# Tuning a minibinder against a Corynebacterium N-acetyltransferase

The surface covered by this 63-residue minibinder combines the first strand of a Corynebacterium N-acetyltransferase with a neighboring helical face. The target sequence may be a single domain of the enzyme. Every structure and binding effect described here comes from computation, not measurement.

Target sequence: MTMLIRLALASDAPALARIRNWAAEESTALFDNTPVTVANRTRWLAEEPVVFVADVDGEVIGYASYGPFRVLTGYRHTVENSVYVLPGNQGAGIGTGLLQTLIAHAEANPDVHRMVVWIESTNEASLALHRRHGFEEKGRLTEVGYKCGRWLDVTILERAC

Starting binder: MLYYIKFYDADGKLIKEEEAEDIEETIDRFIKEYYEELKKEGKLKDAQPSFLIEEIPKKGEKQ

At the start, the binder's third strand pairs with target M1, M3 and I5, while its helix lies along target T96, Q100, T101 and A104 and reaches R132 and H133. Each round mutates the reference, the best binder so far, and is compared with it.

## Round 1

Q: What does F51S do in the binder's third strand?

A: Predicted affinity is lower. F51 rests against target M3 and forms a backbone hydrogen bond with it, whereas the variant cannot be placed reliably. Serine can make that bond too, so the lost nonpolar bulk is a likely cause.

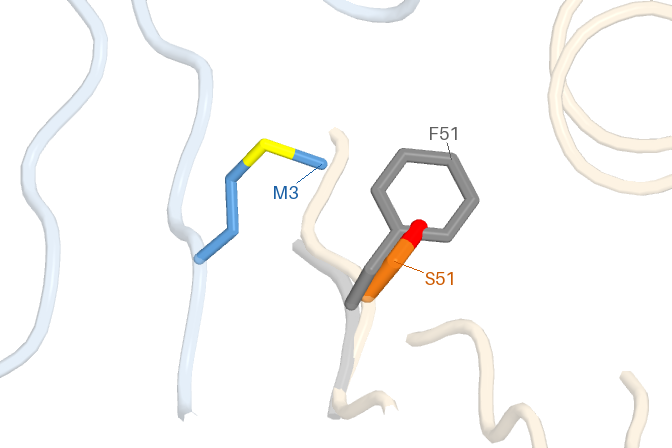
F51S overlaid on the earlier pose near target M3, with the old side chain gray, the new one orange and target residues blue. Only one of the repeated predictions is pictured each time, with dashes for its possible hydrogen bonds; a bond that most other predictions lack is treated as absent in the text.

## Round 2

Q: And F51Y, at the same position?

A: It also scores below the reference, with no dependable pose. Tyrosine keeps the ring that lies against target M3 but adds a hydroxyl. Together with serine, this suggests that the site prefers a wholly nonpolar side chain.

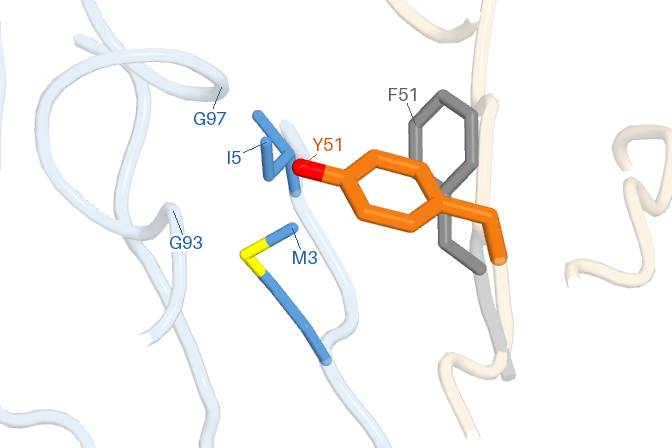
F51Y overlaid on the earlier pose, with target M3, I5, G93 and G97.

## Round 3

Q: How do E24I and Y35R fare together in the binder's helix?

A: Predicted affinity decreases sharply. E24 has a salt bridge to target R132 and hydrogen bonds to Q100 and H133, while Y35 covers target T101 and A104. Isoleucine cannot form a salt bridge, and arginine brings charge to a packing site. The variant's placement is uncertain, and neither mutation can be blamed individually.

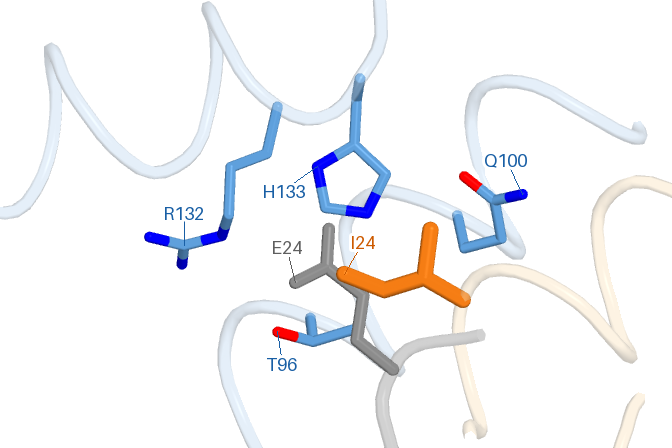
E24I with target T96, Q100, R132 and H133.

## Round 4

Q: What about I31Y in the helix, with S50N in the third strand?

A: The pair is expected to hurt. In the reference, I31 sits against target T101, and S50 only grazes target M3 and L4. Tyrosine may crowd the two helices, but with two mutations and no trustworthy pose, that remains a guess.

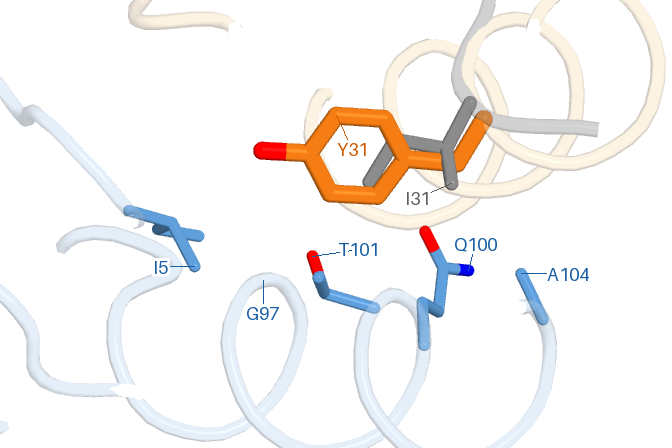
I31Y overlaid on the earlier pose, with target I5, G97, Q100, T101 and A104.

## Round 5

Q: What happens with Y35N alone?

A: The variant is inferior by the score, and its pose is unresolved. Short, polar asparagine probably cannot replace the broad ring that covers target T101 and A104.

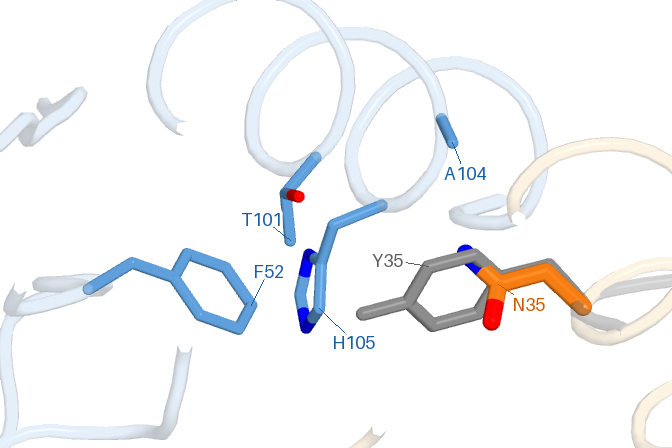
Y35N overlaid on the earlier pose, with target F52, T101, A104 and H105.

## Round 6

Q: Does I31L, in the helix, make a difference?

A: Predicted affinity is higher, and I31L enters the reference. Isoleucine rests on target T101, while leucine covers Q100, T101 and A104. Branching farther from the backbone seems to spread the same nonpolar bulk over more of the target helix. Binder E55 also gains packing and a backbone hydrogen bond with target M1, suggesting that the strand pairing has slid along.

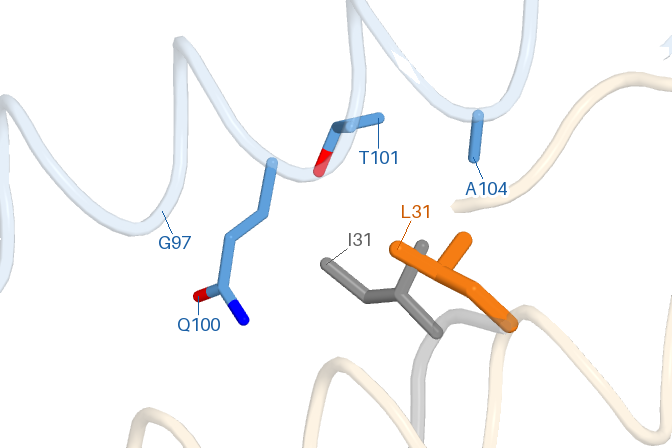
I31L with target G97, Q100, T101 and A104.

## Round 7

Q: What does D46E do in the loop before the third strand?

A: Predicted affinity is essentially unchanged, and the reference stays. Neither acid keeps a lasting contact with the target, so the extra length apparently has nothing to act on.

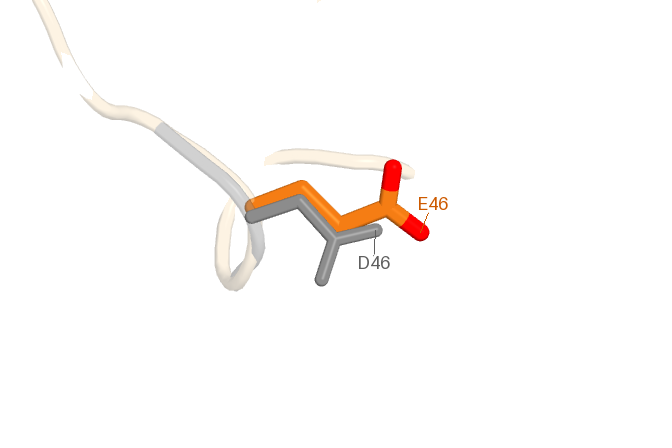
D46E, with no target residue near enough to draw.

## Round 8

Q: How does E24L in the helix combine with L52E in the third strand?

A: The variant scores about level with the reference and is not kept. E24's hydrogen bonds to target Q100 and H133 give way to leucine packing on G93. L52 lies against target T2 and L4, while glutamate only brushes M1 and T2. The binder repositions, and its D28 picks up a hydrogen bond to target H133, which may compensate. The predictions therefore do not strictly require E24.

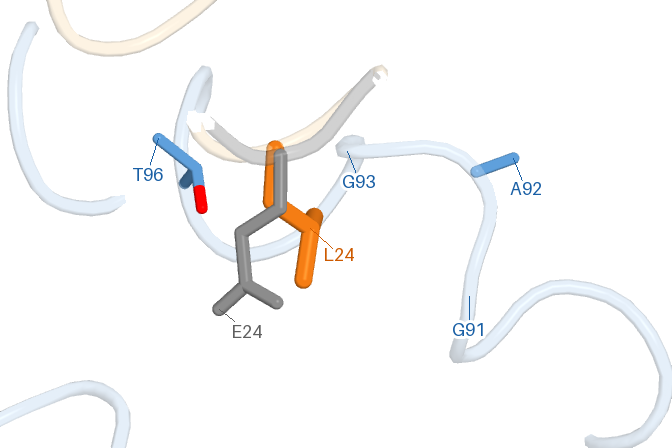
E24L with target G91, A92, G93 and T96, the old binder overlaid on the new pose.

## Round 9

Q: What follows from Y35M in the helix?

A: Predicted affinity decreases. Y35 now spans target A104, H105 and A108, and methionine keeps both alanines but misses the histidine. Binder L44 gains contact with target A108, evidently without making up the difference. As with asparagine, the loss of the broad ring is a plausible cause.

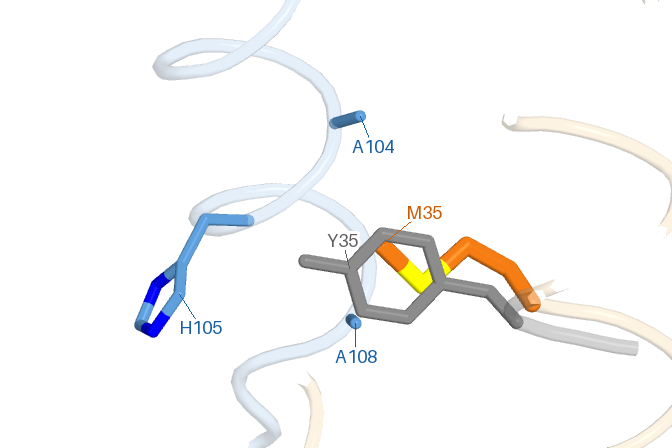
Y35M with target A104, H105 and A108.

## Round 10

Q: What does A47F do in the loop before the third strand?

A: Predicted affinity is much higher, and A47F joins the reference. Alanine only skims target L7, whereas phenylalanine lies across A104, H105 and A108, and binder Y35 gives up target A104. Small alanines leave room on a helix surface, and a flat nonpolar ring probably fills it while resting against the histidine.

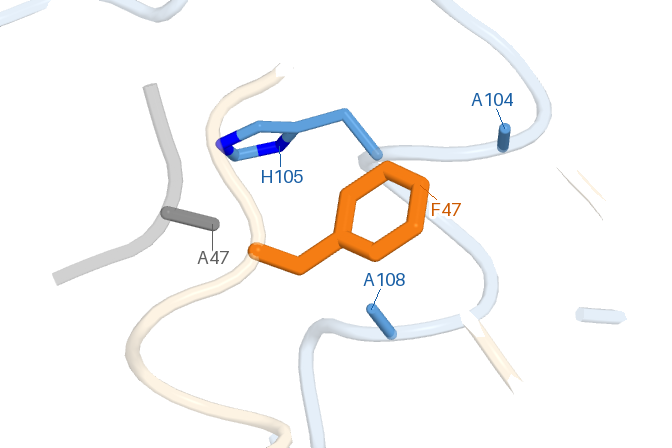
A47F with target A104, H105 and A108.

## Round 11

Q: How does Y8F, in the binder's first strand, compare?

A: It ties roughly with the reference by the score and is not adopted. Neither ring has a steady hold on the target. Binder E24 adds packing against target R132, with no evident benefit.

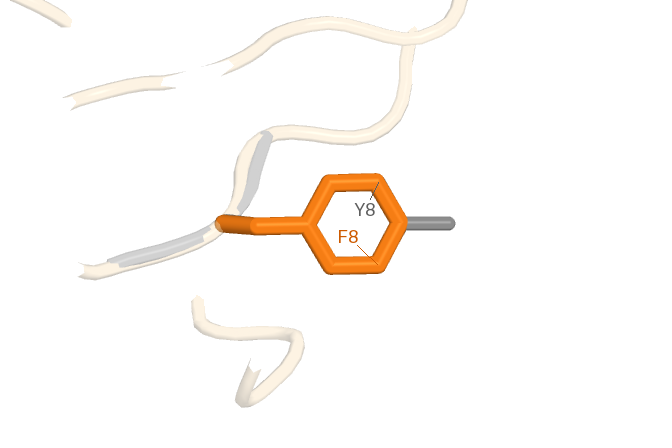
Y8F, with no target residue within drawing range.

## Round 12

Q: What is the effect of F47W in the loop?

A: The mutation is expected to hurt badly. Tryptophan keeps target A104 and adds packing and a hydrogen bond to the backbone at T101, but loses H105 and A108. The binder moves, its E24 losing hydrogen bonds to target Q100 and H133 and its I27 leaving Q100. The double ring may be too large to sit where phenylalanine does.

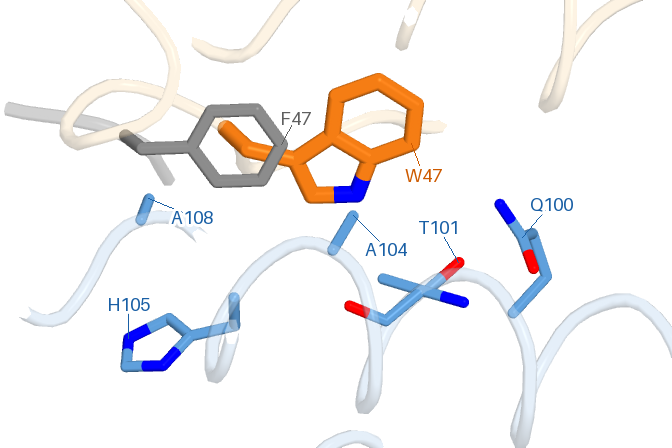
F47W with target Q100, T101, A104, H105 and A108.

## Round 13

Q: And F47Y together with P49V, in the same loop?

A: Predicted affinity holds about steady, so the reference stands. Tyrosine keeps target A104 and H105 and trades A108 for F52. P49 rests on target F52, while valine, which has the backbone NH that proline lacks, packs and pairs with target I5. In the altered pose, binder E24 exchanges its hydrogen bonds to target Q100 and H133 for one to T96. A single ring seems acceptable at 47, though the two mutations could offset each other.

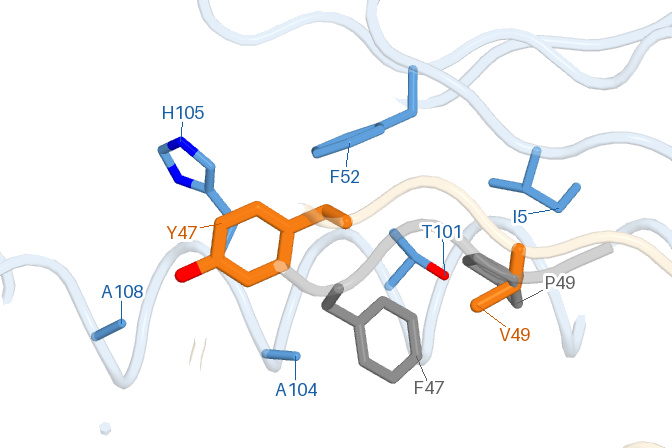
F47Y and P49V with target I5, F52, T101, A104, H105 and A108, the old binder overlaid on the new pose.

## Round 14

Q: What comes of E24Q in the helix, with E55I in the third strand?

A: The pair scores below the reference. Neutral glutamine loses the salt bridge to target R132 and the hydrogen bonds to Q100 and H133. I55 keeps the backbone bond to target M1 but not the packing. The binder also shifts, drawing its L31 off target A104 and its Y35 off A108. Either mutation could be responsible.

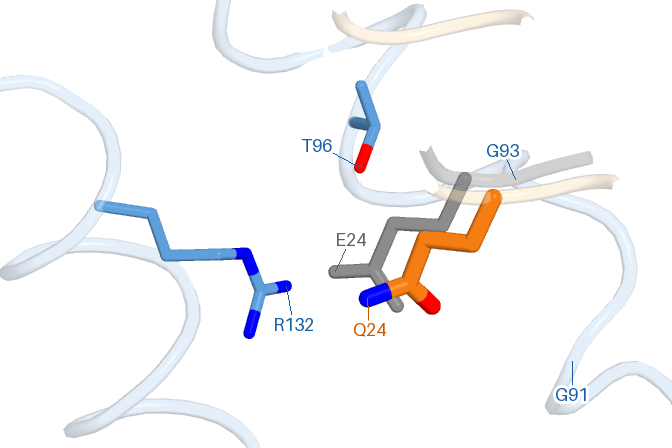
E24Q with target G91, G93, T96 and R132, the old binder overlaid on the new pose.

## Round 15

Q: How does the helix reversion L31I fare with E55K in the third strand?

A: The variant is far inferior by the score. Leucine covers target Q100 and A104, while isoleucine sits on G97 and Q100. K55 loses both the packing and the backbone bond at target M1, and the displaced binder's E24 loses hydrogen bonds to target Q100 and H133. This fits the preference for leucine in round 6, but lysine's share is unknown.

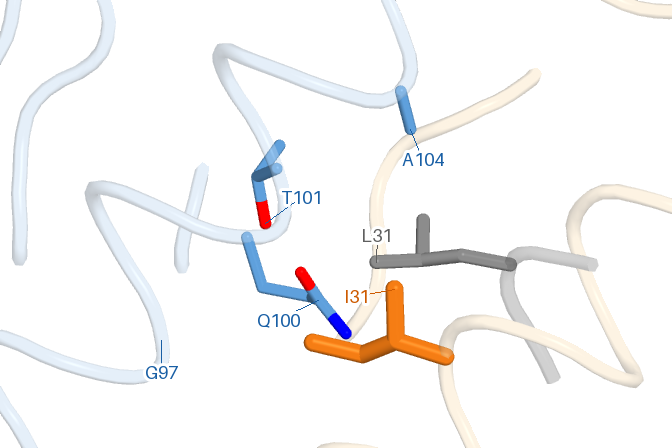
L31I with target G97, Q100, T101 and A104.

## Round 16

Q: What does F47E do in the loop?

A: Predicted affinity is far lower. The ring's contacts with target A104, H105 and A108 vanish, and glutamate finds no stable partner, probably because a charged group gains little on this mostly nonpolar patch. Binder Y35 moves onto target A104 and H105, while binder P49 leaves target F52.

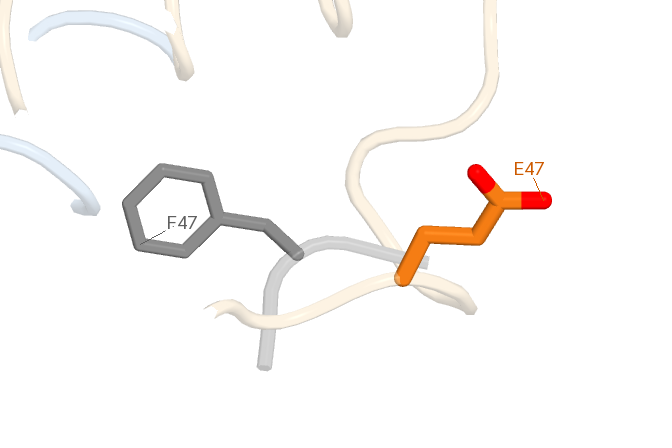
F47E, the old binder overlaid on the new pose, with no target residue close enough to show.

## Round 17

Q: What about I15V in the second strand, with I27L in the helix?

A: Predicted affinity increases, and both mutations are carried forward. Position 15 has no lasting target contact before or after. I27 presses on target Q100, whereas leucine only lightly meets I5, G97 and Q100. Binder E54 gains packing on target T2, and binder F51 loses it on I5. These contacts do not explain the gain, and neither mutation can be credited alone.

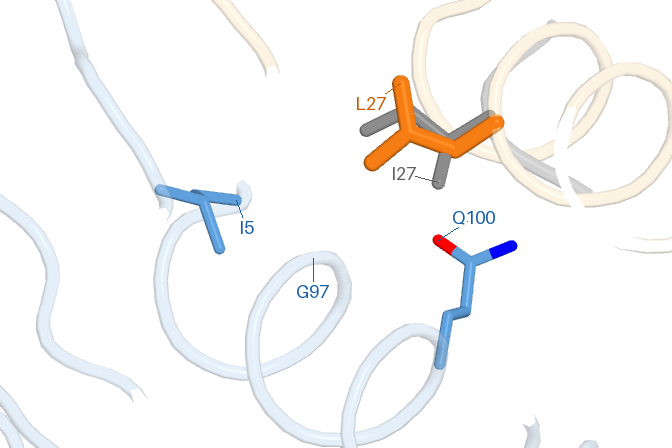
I27L with target I5, G97 and Q100.

## Round 18

Q: How do E24D in the helix and P49I in the loop compare with the reference?

A: Together they are expected to hurt. Aspartate keeps the charge but is shorter, and it makes only a hydrogen bond to target T96, losing Q100, R132 and H133. Position 49 leaves target F52 to pack and pair with I5. The binder settles differently, its L31 leaving target A104 and its Y35 leaving A108. Shorter reach may contribute, but the two effects cannot be separated.

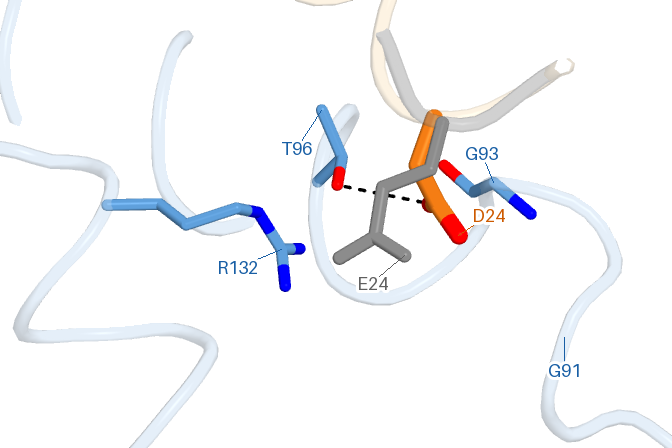
E24D with target G91, G93, T96 and R132, the old binder overlaid on the new pose.

## What this target wants from a binder

The best design comes from round 17 and carries I15V, I27L, I31L and A47F. It scores far above the start, and its interface is modelled with confidence.

Final binder: MLYYIKFYDADGKLVKEEEAEDIEETLDRFLKEYYEELKKEGKLKDFQPSFLIEEIPKKGEKQ

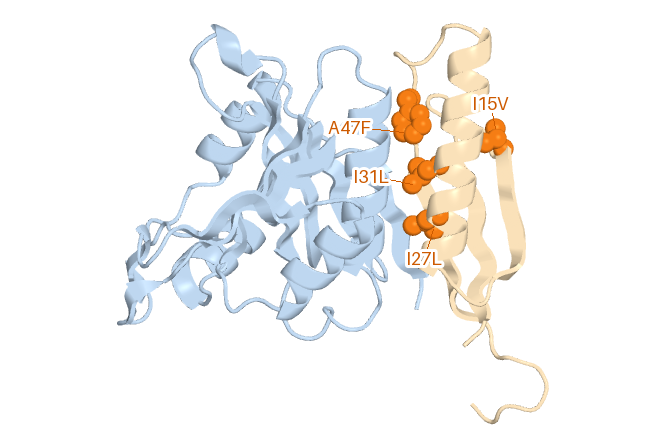
The final complex, with the target pale blue, the binder pale orange and side chains that differ from the start as orange spheres.

The predictions favor well-fitted, largely nonpolar cover for the target helix. Binder position 47 does best with phenylalanine over target A104, H105 and A108, and tyrosine is tolerated alongside P49V. Position 31 prefers leucine, against target Q100 and A104, and position 35 prefers tyrosine, against target A108.

They also favor a strand that pairs with the target's edge, with binder F51, I53 and E55 bonding through the backbone to target I5, M3 and M1, and binder L52 resting on target T2 and L4. Glutamate at binder position 24 reaches target Q100, R132 and H133 and is a sensible default, although it is never mutated alone and E24L with L52E scores about the same.

The choices to avoid, by these predictions, are serine or tyrosine at binder position 51, asparagine or methionine at 35, and alanine, bulky tryptophan or charged glutamate at 47.